Changing a nanobody against HflD

The target is a bacterial homolog of the high frequency lysogenization protein HflD: MNEQLHNRTMAFAGILQAIAQVQYLARHGESDTDELAASLHTILVTDPETPADVYQDKAGLHKGYQLVLNQLGDSSQKDVEITRYLVGILALERKLARSNSGLSMLAERINQVNRQLHHFAITDEQVIANLASIYSDIISNLGPKIQISGNPLCLQRPIVQQKIRALLLAAMRSAVLWRQLGGKRRHLVFARKAILDTAKKSLTL

The starting nanobody, numbered sequentially along its chain: QVQLQESGGGLVQAGGSLRLSCAASGNSGAINDVGWYRQAPGKEREFVAAIKLWFVKQYADSVKGRFTISRDNAKNTVYLQMNSLKPEDTAVYYCASGGREYWGQGTQVTVSS

Co-folded model of the target and the binder:
């Protein structure tokens, strides 16, 4: 029970970690290469031995855990945009879970990306473009599209659009894990204290 | 084209264990979404367990806690570990790709009381 709650909270932080980067890219047109790589890498972990194996760099979840505290805590200044993106990701994940063809196409495309990594880094533009196309071709067609708000000058740049889509795919990856670990929307309303306590412990480590 | 071949079936006493294997050949990506199904005499084929992308595992209620699905990418093989077997588990067990377009020939599992 405590171990599953720990891992479930970690997956939830993984969703928010990717979403935080989406928001920053949309507003500022920039990304931290290490944070981007950490989130994008989770997409490629298809056969983890434990839930923690999905997140190879625990420092890459720091902003995600901070958002758990901000969004679920008693703060009067919750970020409504982060919540909107989160709700969108969770809705698309439900659609993906019911789509056998979607999961099969994802598997094939992710295998292609894994082969691509024999010659390129995960943050190389051609890899990011491939991840972005996977999101566009498979995920964004499953349901209502997630509207990304931000600076139009940033959002018009193709590389910013591609990084955002790749990160939305990473958010989807963590959302799948969260549901596998028993995550439910009602926990975010009626069981917040346990999640908050777990996130606080994870930030001190 | 994908070819799937089951193995590991046999006769076992109630309470015993068996491990079924599903070896995939051809398109290696097929093992990212593999399901196990079973068919008892006179009954329709029913879902048992599946392993999907991102290690998503699903189990029929009748086998939860007793059966475990896993994958070995190096051997291109999916396994079904069946513990605490009951006579009701007697069936031909088939593996199939996620789209259920490709099926193995099946392996007989017989659980005696």
């Amino acid at each position: 029970m405590n171990e599953q709650l720990h891992n479930r909270t970690m997956a939830f932080a993984g969703i928010l970690q990717a979403i935080a980067q989406v928001q920053y890219l949309a507003r500022h047109g920039e990304s931290d290469t290490d944070e981007l790589a950490a989130s994008l890498h989770t997409i490629l972990v298809t056969d983890p031995e434990t839930p923690a194996d999905v997140y190879q760099d625990k420092a890459g979840l720091h902003k995600g855990y901070q958002l758990v505290l901000n969004q679920l805590g008693d703060s009067s200044q919750k970020d409504v945009e982060i919540t909107r993106y989160l709700v969108g990701i969770l809705a698309l994940e439900r659609k993906l879970a019911r789509s056998n063809s979607g999961l099969s196409m994802l598997a094939e495309r992710i295998n292609q990306v894994n082969r691509q990594l024999h010659h390129f880094a995960i943050t190389d533009e051609q890899v990011i473009a491939n991840l972005a196309s996977i999101y566009s071709d498979i995920i964004s067609n499953l349901g209502p599209k997630i509207q990304i708000s931000g600076n139009p000058l940033c959002l018009q740049r193709p590389i910013v659009q591609q990084k955002i889509r790749a990160l939305l795919l990473a958010a989807m990856r963590s959302a799948v894990l969260w549901r596998q670990l028993g995550g439910k929307r009602r926990h975010l309303v009626f069981a917040r204290k346990a999640i908050l306590d777990t996130a606080k412990k994870s930030l001190t480590l | 084209q994908v070819q799937l071949q089951e193995s590991g079936g046999g006769l076992v006493q109630a309470g015993g264990s068996l491990r079924l294997s599903c070896a995939a050949s051809g398109n290696s990506g097929a093992i990212n979404d593999v399901g196990w199904y079973r068919q008892a005499p006179g009954k329709e084929r029913e879902f048992v367990a599946a392993i999907k992308l991102w290690f998503v595992k699903q189990y029929a209620d009748s086998v939860k806690g007793r059966f475990t699905i896993s994958r070995d990418n190096a051997k291109n093989t999916v396994y079904l570990q069946m513990n605490s077997l009951k006579p009701e588990d007697t069936a031909v067990y088939y593996c199939a790709s996620g789209g259920r377009e490709y099926w193995g020939q099946g392996t007989q599992v017989t659980v005696s009381s």

All structures and binding outcomes here are computer predictions, not measurements.

1. Briefly: what do methionine in place of the binder's Asn32 and aspartate in place of its Trp54 do to binding? Prediction: they impair it. Asn32, in CDR1, only grazes the target. Trp54, in CDR2, hydrogen-bonds to the backbone of target Ile43 and packs against Ile43, Thr46, Leu106, Ile110, Arg173 and Val176. A small, charged group probably suits this largely hydrophobic pocket poorly, though neither change is tested separately. The starting design remains the parent, the design each candidate builds on and is compared with.

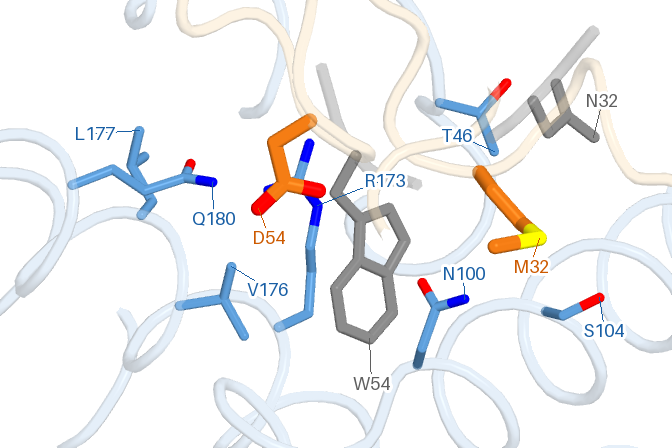
Asp54 and Met32 with target Thr46, Ser104 and Arg173 (old side chains gray, new orange, target blue). These views use one predicted model apiece and draw its polar contacts as dashes; the text follows the consensus of the predictions, so the two can differ.

2. Is complex formation favoured by threonine, methionine, leucine and tryptophan in place of the binder's Asn27, Leu53, Trp54 and Phe55, respectively? Prediction: it is disfavoured. In the parent, Leu53 lies against target Thr46, Leu106, Ala107 and Ile110, and Phe55 against Asp47. The replacements keep CDR2 hydrophobic, yet no reliable pose emerges, so shape may matter too.

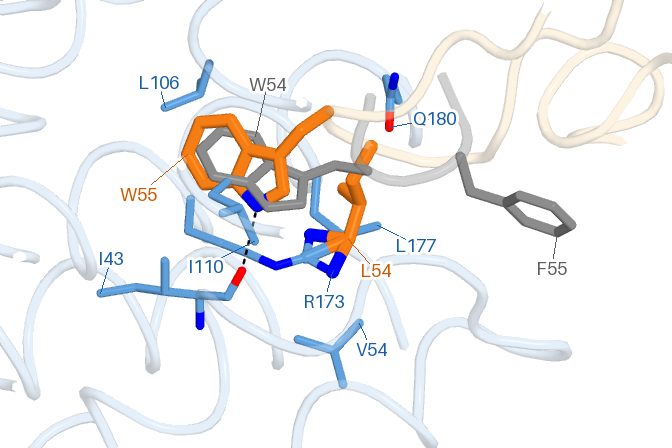
Leu54 and Trp55 with target Ile43, Leu106 and Ile110.

3. Are glutamine in place of the binder's Trp54 and isoleucine in place of its Phe55 neutral for binding? Prediction: no, they are detrimental. The candidate cannot be placed confidently. Glutamine can donate a hydrogen bond, as tryptophan does, but lacks the broad ring that presumably fills the pocket.

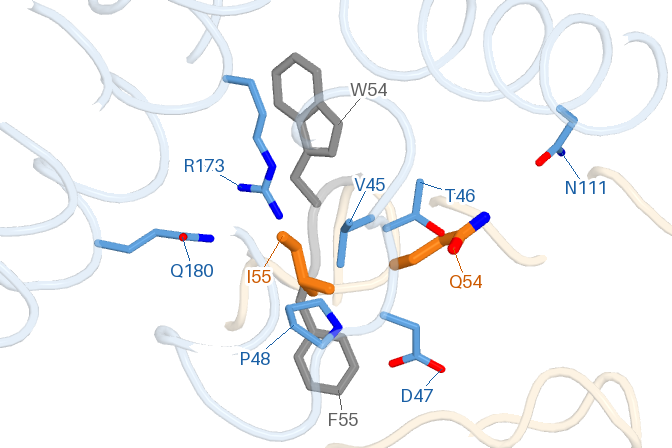
Gln54 and Ile55 overlaid on the parent's pose, with target Thr46, Asp47 and Arg173.

4. How do leucine in place of the binder's Asp33 and lysine in place of its Val56 affect binding? Prediction: they impair it. Leucine cannot keep Asp33's hydrogen bond to target Ser104, and lysine brings charge where Val56 brushes target Val176 and Gln180. With the pose uncertain, either could be responsible.

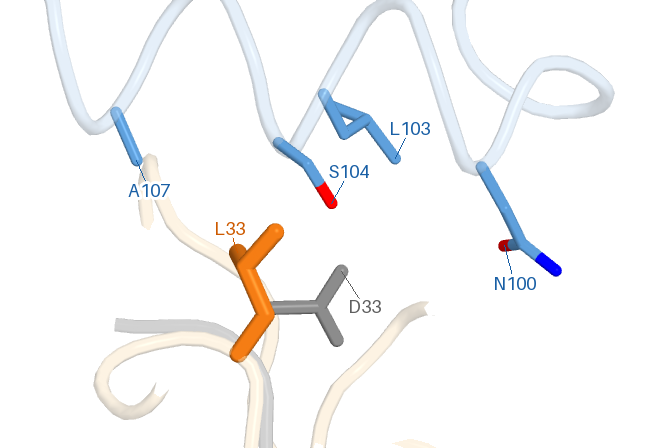
Leu33 overlaid on the parent's pose, with target Ser104 and Ala107.

5. Do asparagine, glutamine, tyrosine and threonine in place of the binder's Gly29, Asp33, Trp54 and Val56 favour the complex? Prediction: they disfavour it. No dependable pose results. Tyrosine is aromatic but may fit the pocket less well than tryptophan; three accompanying changes leave that open.

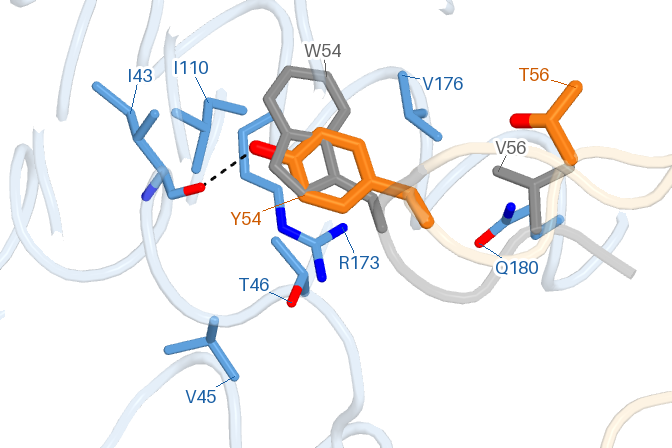
Tyr54 and Thr56 with target Ile43, Val176 and Gln180.

6. Is it neutral to put aspartate in place of the binder's Asn27, prolines in place of Asn32 and Asp33, and histidine in place of Lys57? Prediction: no, it is detrimental. Asn27 and Lys57 have no steady contacts to lose. Consecutive prolines remove the bond to target Ser104 and may distort CDR1, although the pose is too uncertain to tell.

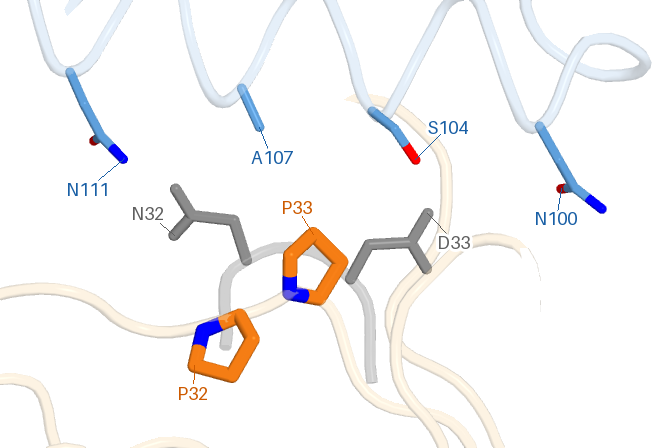
Pro32 and Pro33 overlaid on the parent's pose, with target Ser104 and Ala107.

7. What happens to binding with serine, glutamate, arginine and tryptophan in place of the binder's Asn32, Asp33, Trp54 and Phe55? Prediction: it is impaired. No clear pose forms. One plausible cause is arginine bringing positive charge into a greasy pocket bordered by target Arg173.

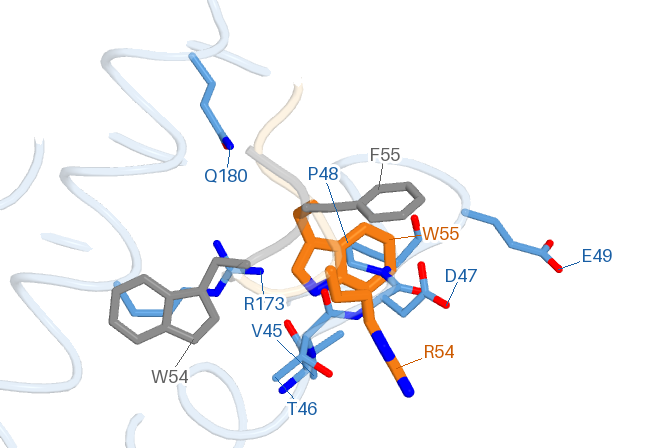
Arg54 and Trp55 overlaid on the parent's pose, with target Asp47 and Arg173.

8. Is complex formation favoured or disfavoured by valine in place of the binder's Asn27? Prediction: neither; it is about the same. Neither side chain touches the target consistently. Framework Asn73 loses its hydrogen bond to target Asp47, apparently at little cost. The parent stays.

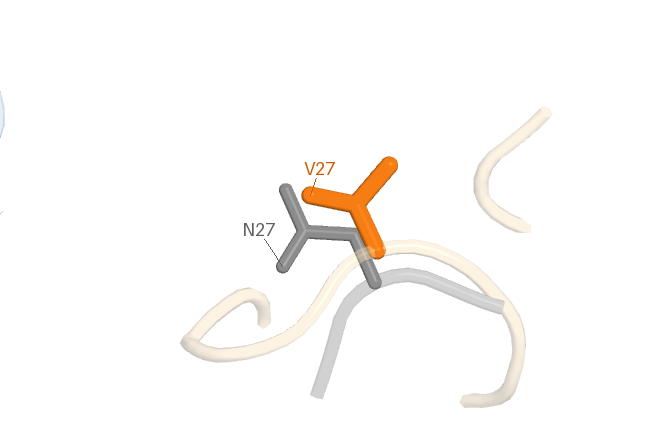
Val27 and the overlaid Asn27, with no target residue close enough to draw.

9. Are isoleucine, aspartate, lysine and histidine in place of the binder's Leu53, Trp54, Val56 and Lys57 neutral together? Prediction: no, they are detrimental. The pose is unresolved. As in candidate 1, aspartate replaces the pocket-filling ring, which may obscure whatever the other changes do.

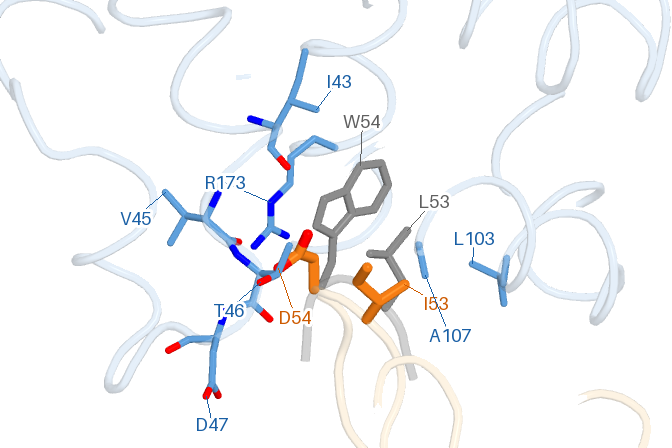
Asp54 and Ile53 overlaid on the parent's pose, with target Ile43, Thr46 and Ala107.

10. Briefly: serine, valine, threonine and alanine in place of the binder's Gly29, Leu53, Trp54 and Phe55, and binding? Prediction: they impair it. Three neighbouring CDR2 side chains shrink at once, probably leaving too little surface to pack against target Thr46 and Leu106. No convincing pose remains.

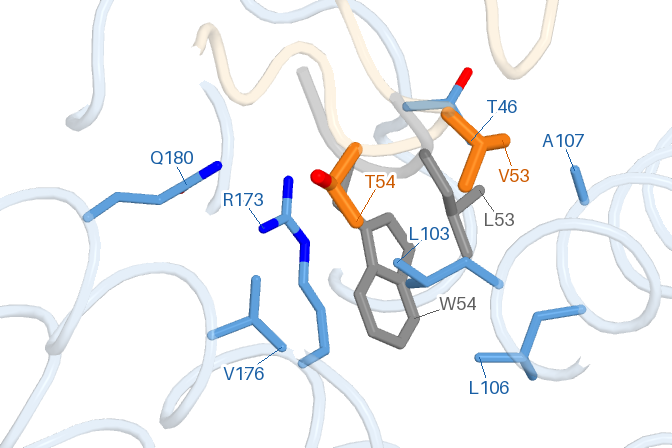
Thr54 and Val53 overlaid on the parent's pose, with target Thr46, Leu106 and Val176.

11. Is the complex favoured or disfavoured by glutamate in place of the binder's Trp54? Prediction: disfavoured. This change alone abolishes a confident pose. Glutamate cannot match the ring's packing or donate its hydrogen bond to the backbone of target Ile43, and burying its charge is likely costly.

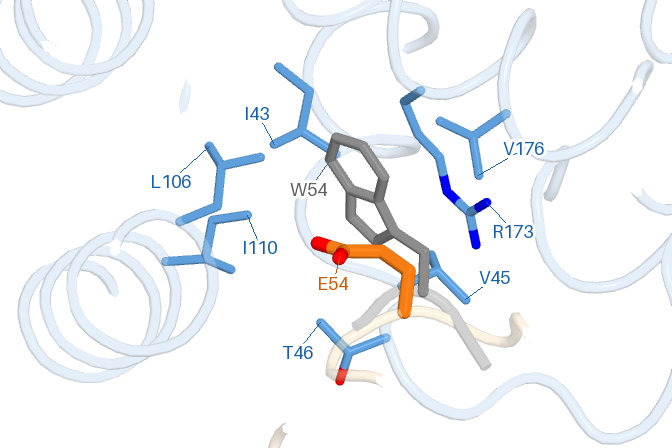
Glu54 overlaid on the parent's pose, with target Ile43, Leu106 and Ile110.

12. Is isoleucine in place of the binder's Asp33 a neutral change? Prediction: yes, roughly neutral. A hydrogen bond to target Ser104 gives way to packing against Ala107. That bond therefore seems dispensable, and its loss alone is unlikely to explain candidate 4. The parent is kept.

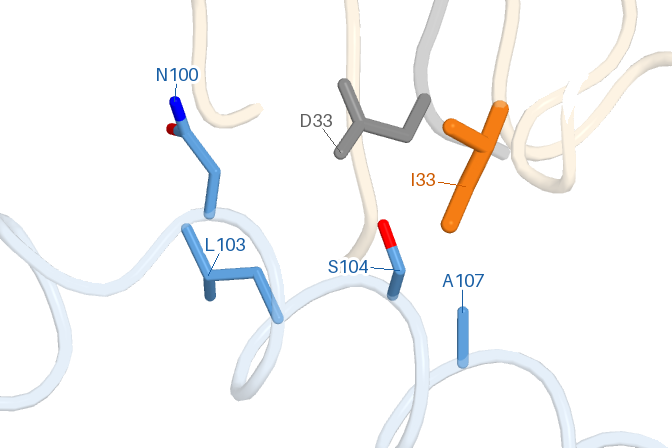
Ile33 with target Ser104 and Ala107.

13. What do glutamine in place of the binder's Phe55 and serine in place of its Gly98 do to binding? Prediction: they improve it greatly. Gln55 still packs against target Asp47, and its backbone gains a hydrogen bond to Gln180. A polar side chain may suit this acidic loop better than a phenyl ring. Ser98, in CDR3, makes no steady contact, but the effects are not separated. This becomes the parent.

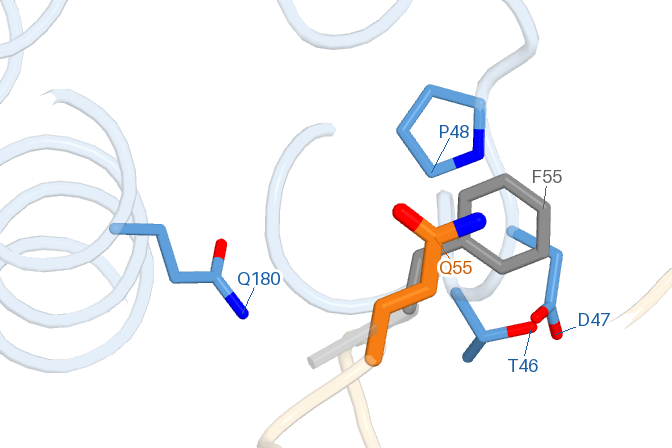
Gln55 with target Asp47 and Gln180.

14. Is complex formation favoured by arginine in place of the binder's Lys52? Prediction: strongly favoured. Lysine packs against target Asn100 and Leu103; arginine, longer and richer in donors, hydrogen-bonds to the backbone of Ala97. The pose shifts. Binder Trp54 gains packing against target Leu169 and a backbone-to-backbone bond with Thr46, and binder Ile51 meets Asp47. These gains apparently outweigh three lost contacts: binder Asp33, Leu53 and Trp54 with target Ser104, Ile110 and Gln180, respectively. This is the new parent.

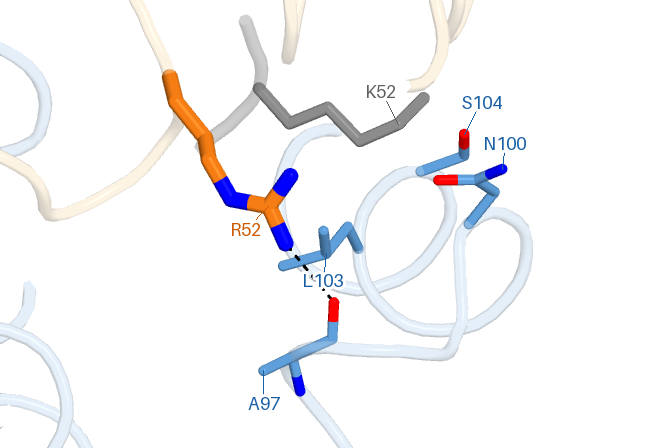
Arg52 with target Ala97, Asn100 and Leu103.

15. In this parent, is glutamate in place of the binder's Trp54 neutral? Prediction: no, it is severely detrimental. The ring here also reaches target Leu96, Leu169 and Met172, and without it there is no reliable pose. Gains elsewhere do not seem to relieve dependence on this anchor.

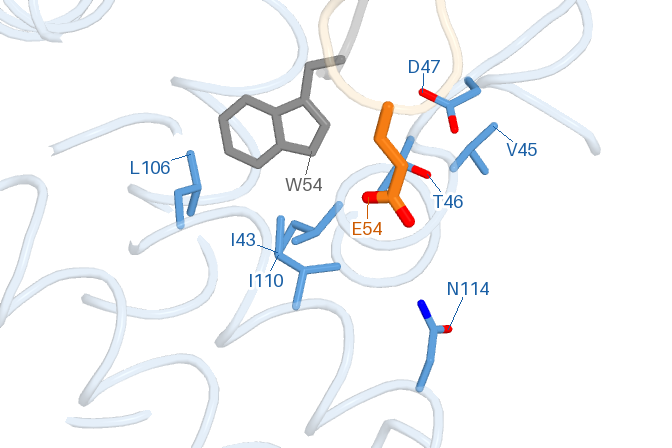
Glu54 overlaid on the parent's pose, with target Ile43, Thr46 and Ile110.

16. Briefly: tyrosine in place of the binder's Asn32, and binding? Prediction: no appreciable effect. Asparagine skims target Leu103, Ser104 and Ala107. Tyrosine packs against Ala107, and binder Leu53 regains target Ile110, yet the added contact brings no evident benefit. The parent is unchanged.

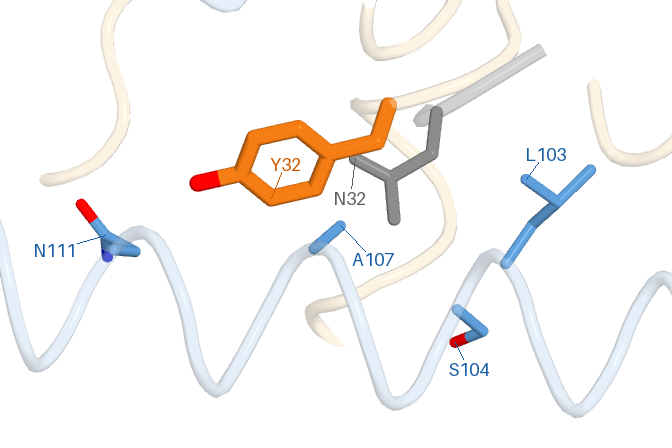
Tyr32 with target Leu103, Ser104 and Ala107.

17. Do leucine, isoleucine, glycine and serine in place of the binder's Gly29, Leu53, Ser98 and Glu101 favour the complex? Prediction: they disfavour it. Ile53 keeps leucine's packing against target Thr46, Leu106 and Ala107. Positions 29 and 98 lose only glancing contacts with target Ser104 and Asn100, and 101 has none. The contacts do not explain the decline.

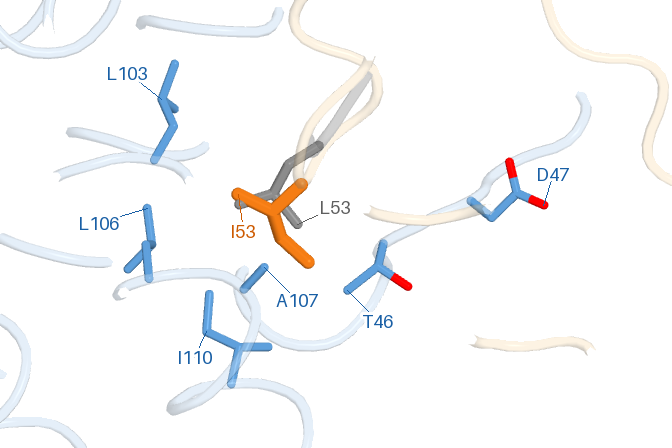
Ile53 with target Thr46, Leu106 and Ala107.

18. Are threonine, tyrosine, isoleucine and glycine in place of the binder's Ile31, Asn32, Leu53 and Arg100 neutral together? Prediction: no, they are beneficial. Tyr32 now hydrogen-bonds to target Asn100 and packs against Asn100, Leu103 and Ser104, while the backbone of binder Gly29 bonds to Ser104. Ile53 keeps the same partners; Thr31 and Gly100 have no steady ones. Since tyrosine alone is neutral, the gain seems to need one or more of the other changes. All four are kept.

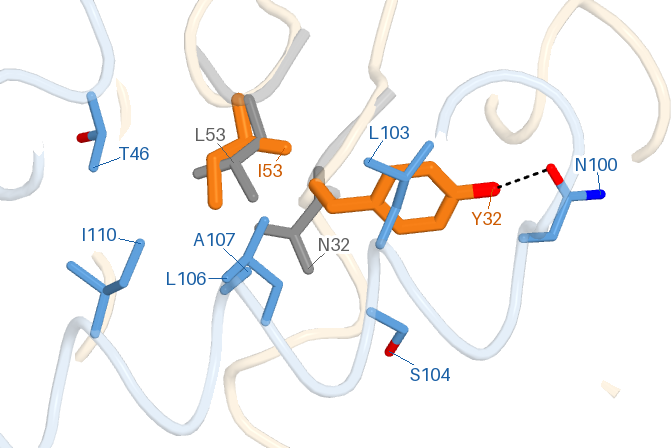
Ile53 and Tyr32 with target Asn100, Leu103 and Leu106.

Candidate 18, carrying the changes from candidates 13 and 14, is the best overall, with a confidently modelled interface and far better predicted binding than the start: QVQLQESGGGLVQAGGSLRLSCAASGNSGATYDVGWYRQAPGKEREFVAAIRIWQVKQYADSVKGRFTISRDNAKNTVYLQMNSLKPEDTAVYYCASSGGEYWGQGTQVTVSS

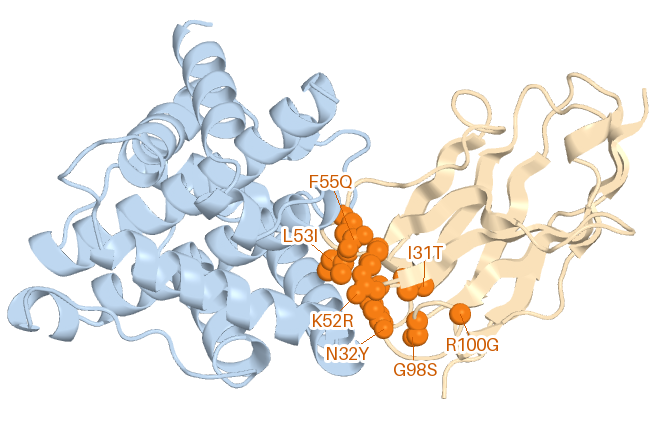
The final complex, target pale blue and binder pale orange, with changed side chains as orange spheres.

What does this target want? The predictions favour an interface built around CDR2, with binder Trp54 filling the pocket formed by target Leu106, Ile110, Leu169, Met172 and Val176 and bonding to the backbone of Ile43. Beside it they favour leucine or isoleucine at binder position 53, and arginine at 52 reaching the backbone of target Ala97. Gln55 and Tyr32 belong to the best design, though each helps only as part of a combination. The target's acidic loop is met by positive charge in the final model: binder Lys57 and Arg71 form salt bridges with Glu49 and Asp47, respectively. Binder positions 27 and 33 tolerate the single hydrophobic replacements tried in the starting design.

Above all, the predictions argue against replacing Trp54, since every candidate lacking it fares worse. They also suggest caution with prolines in CDR1 and lysine at binder position 56, though neither is tested alone.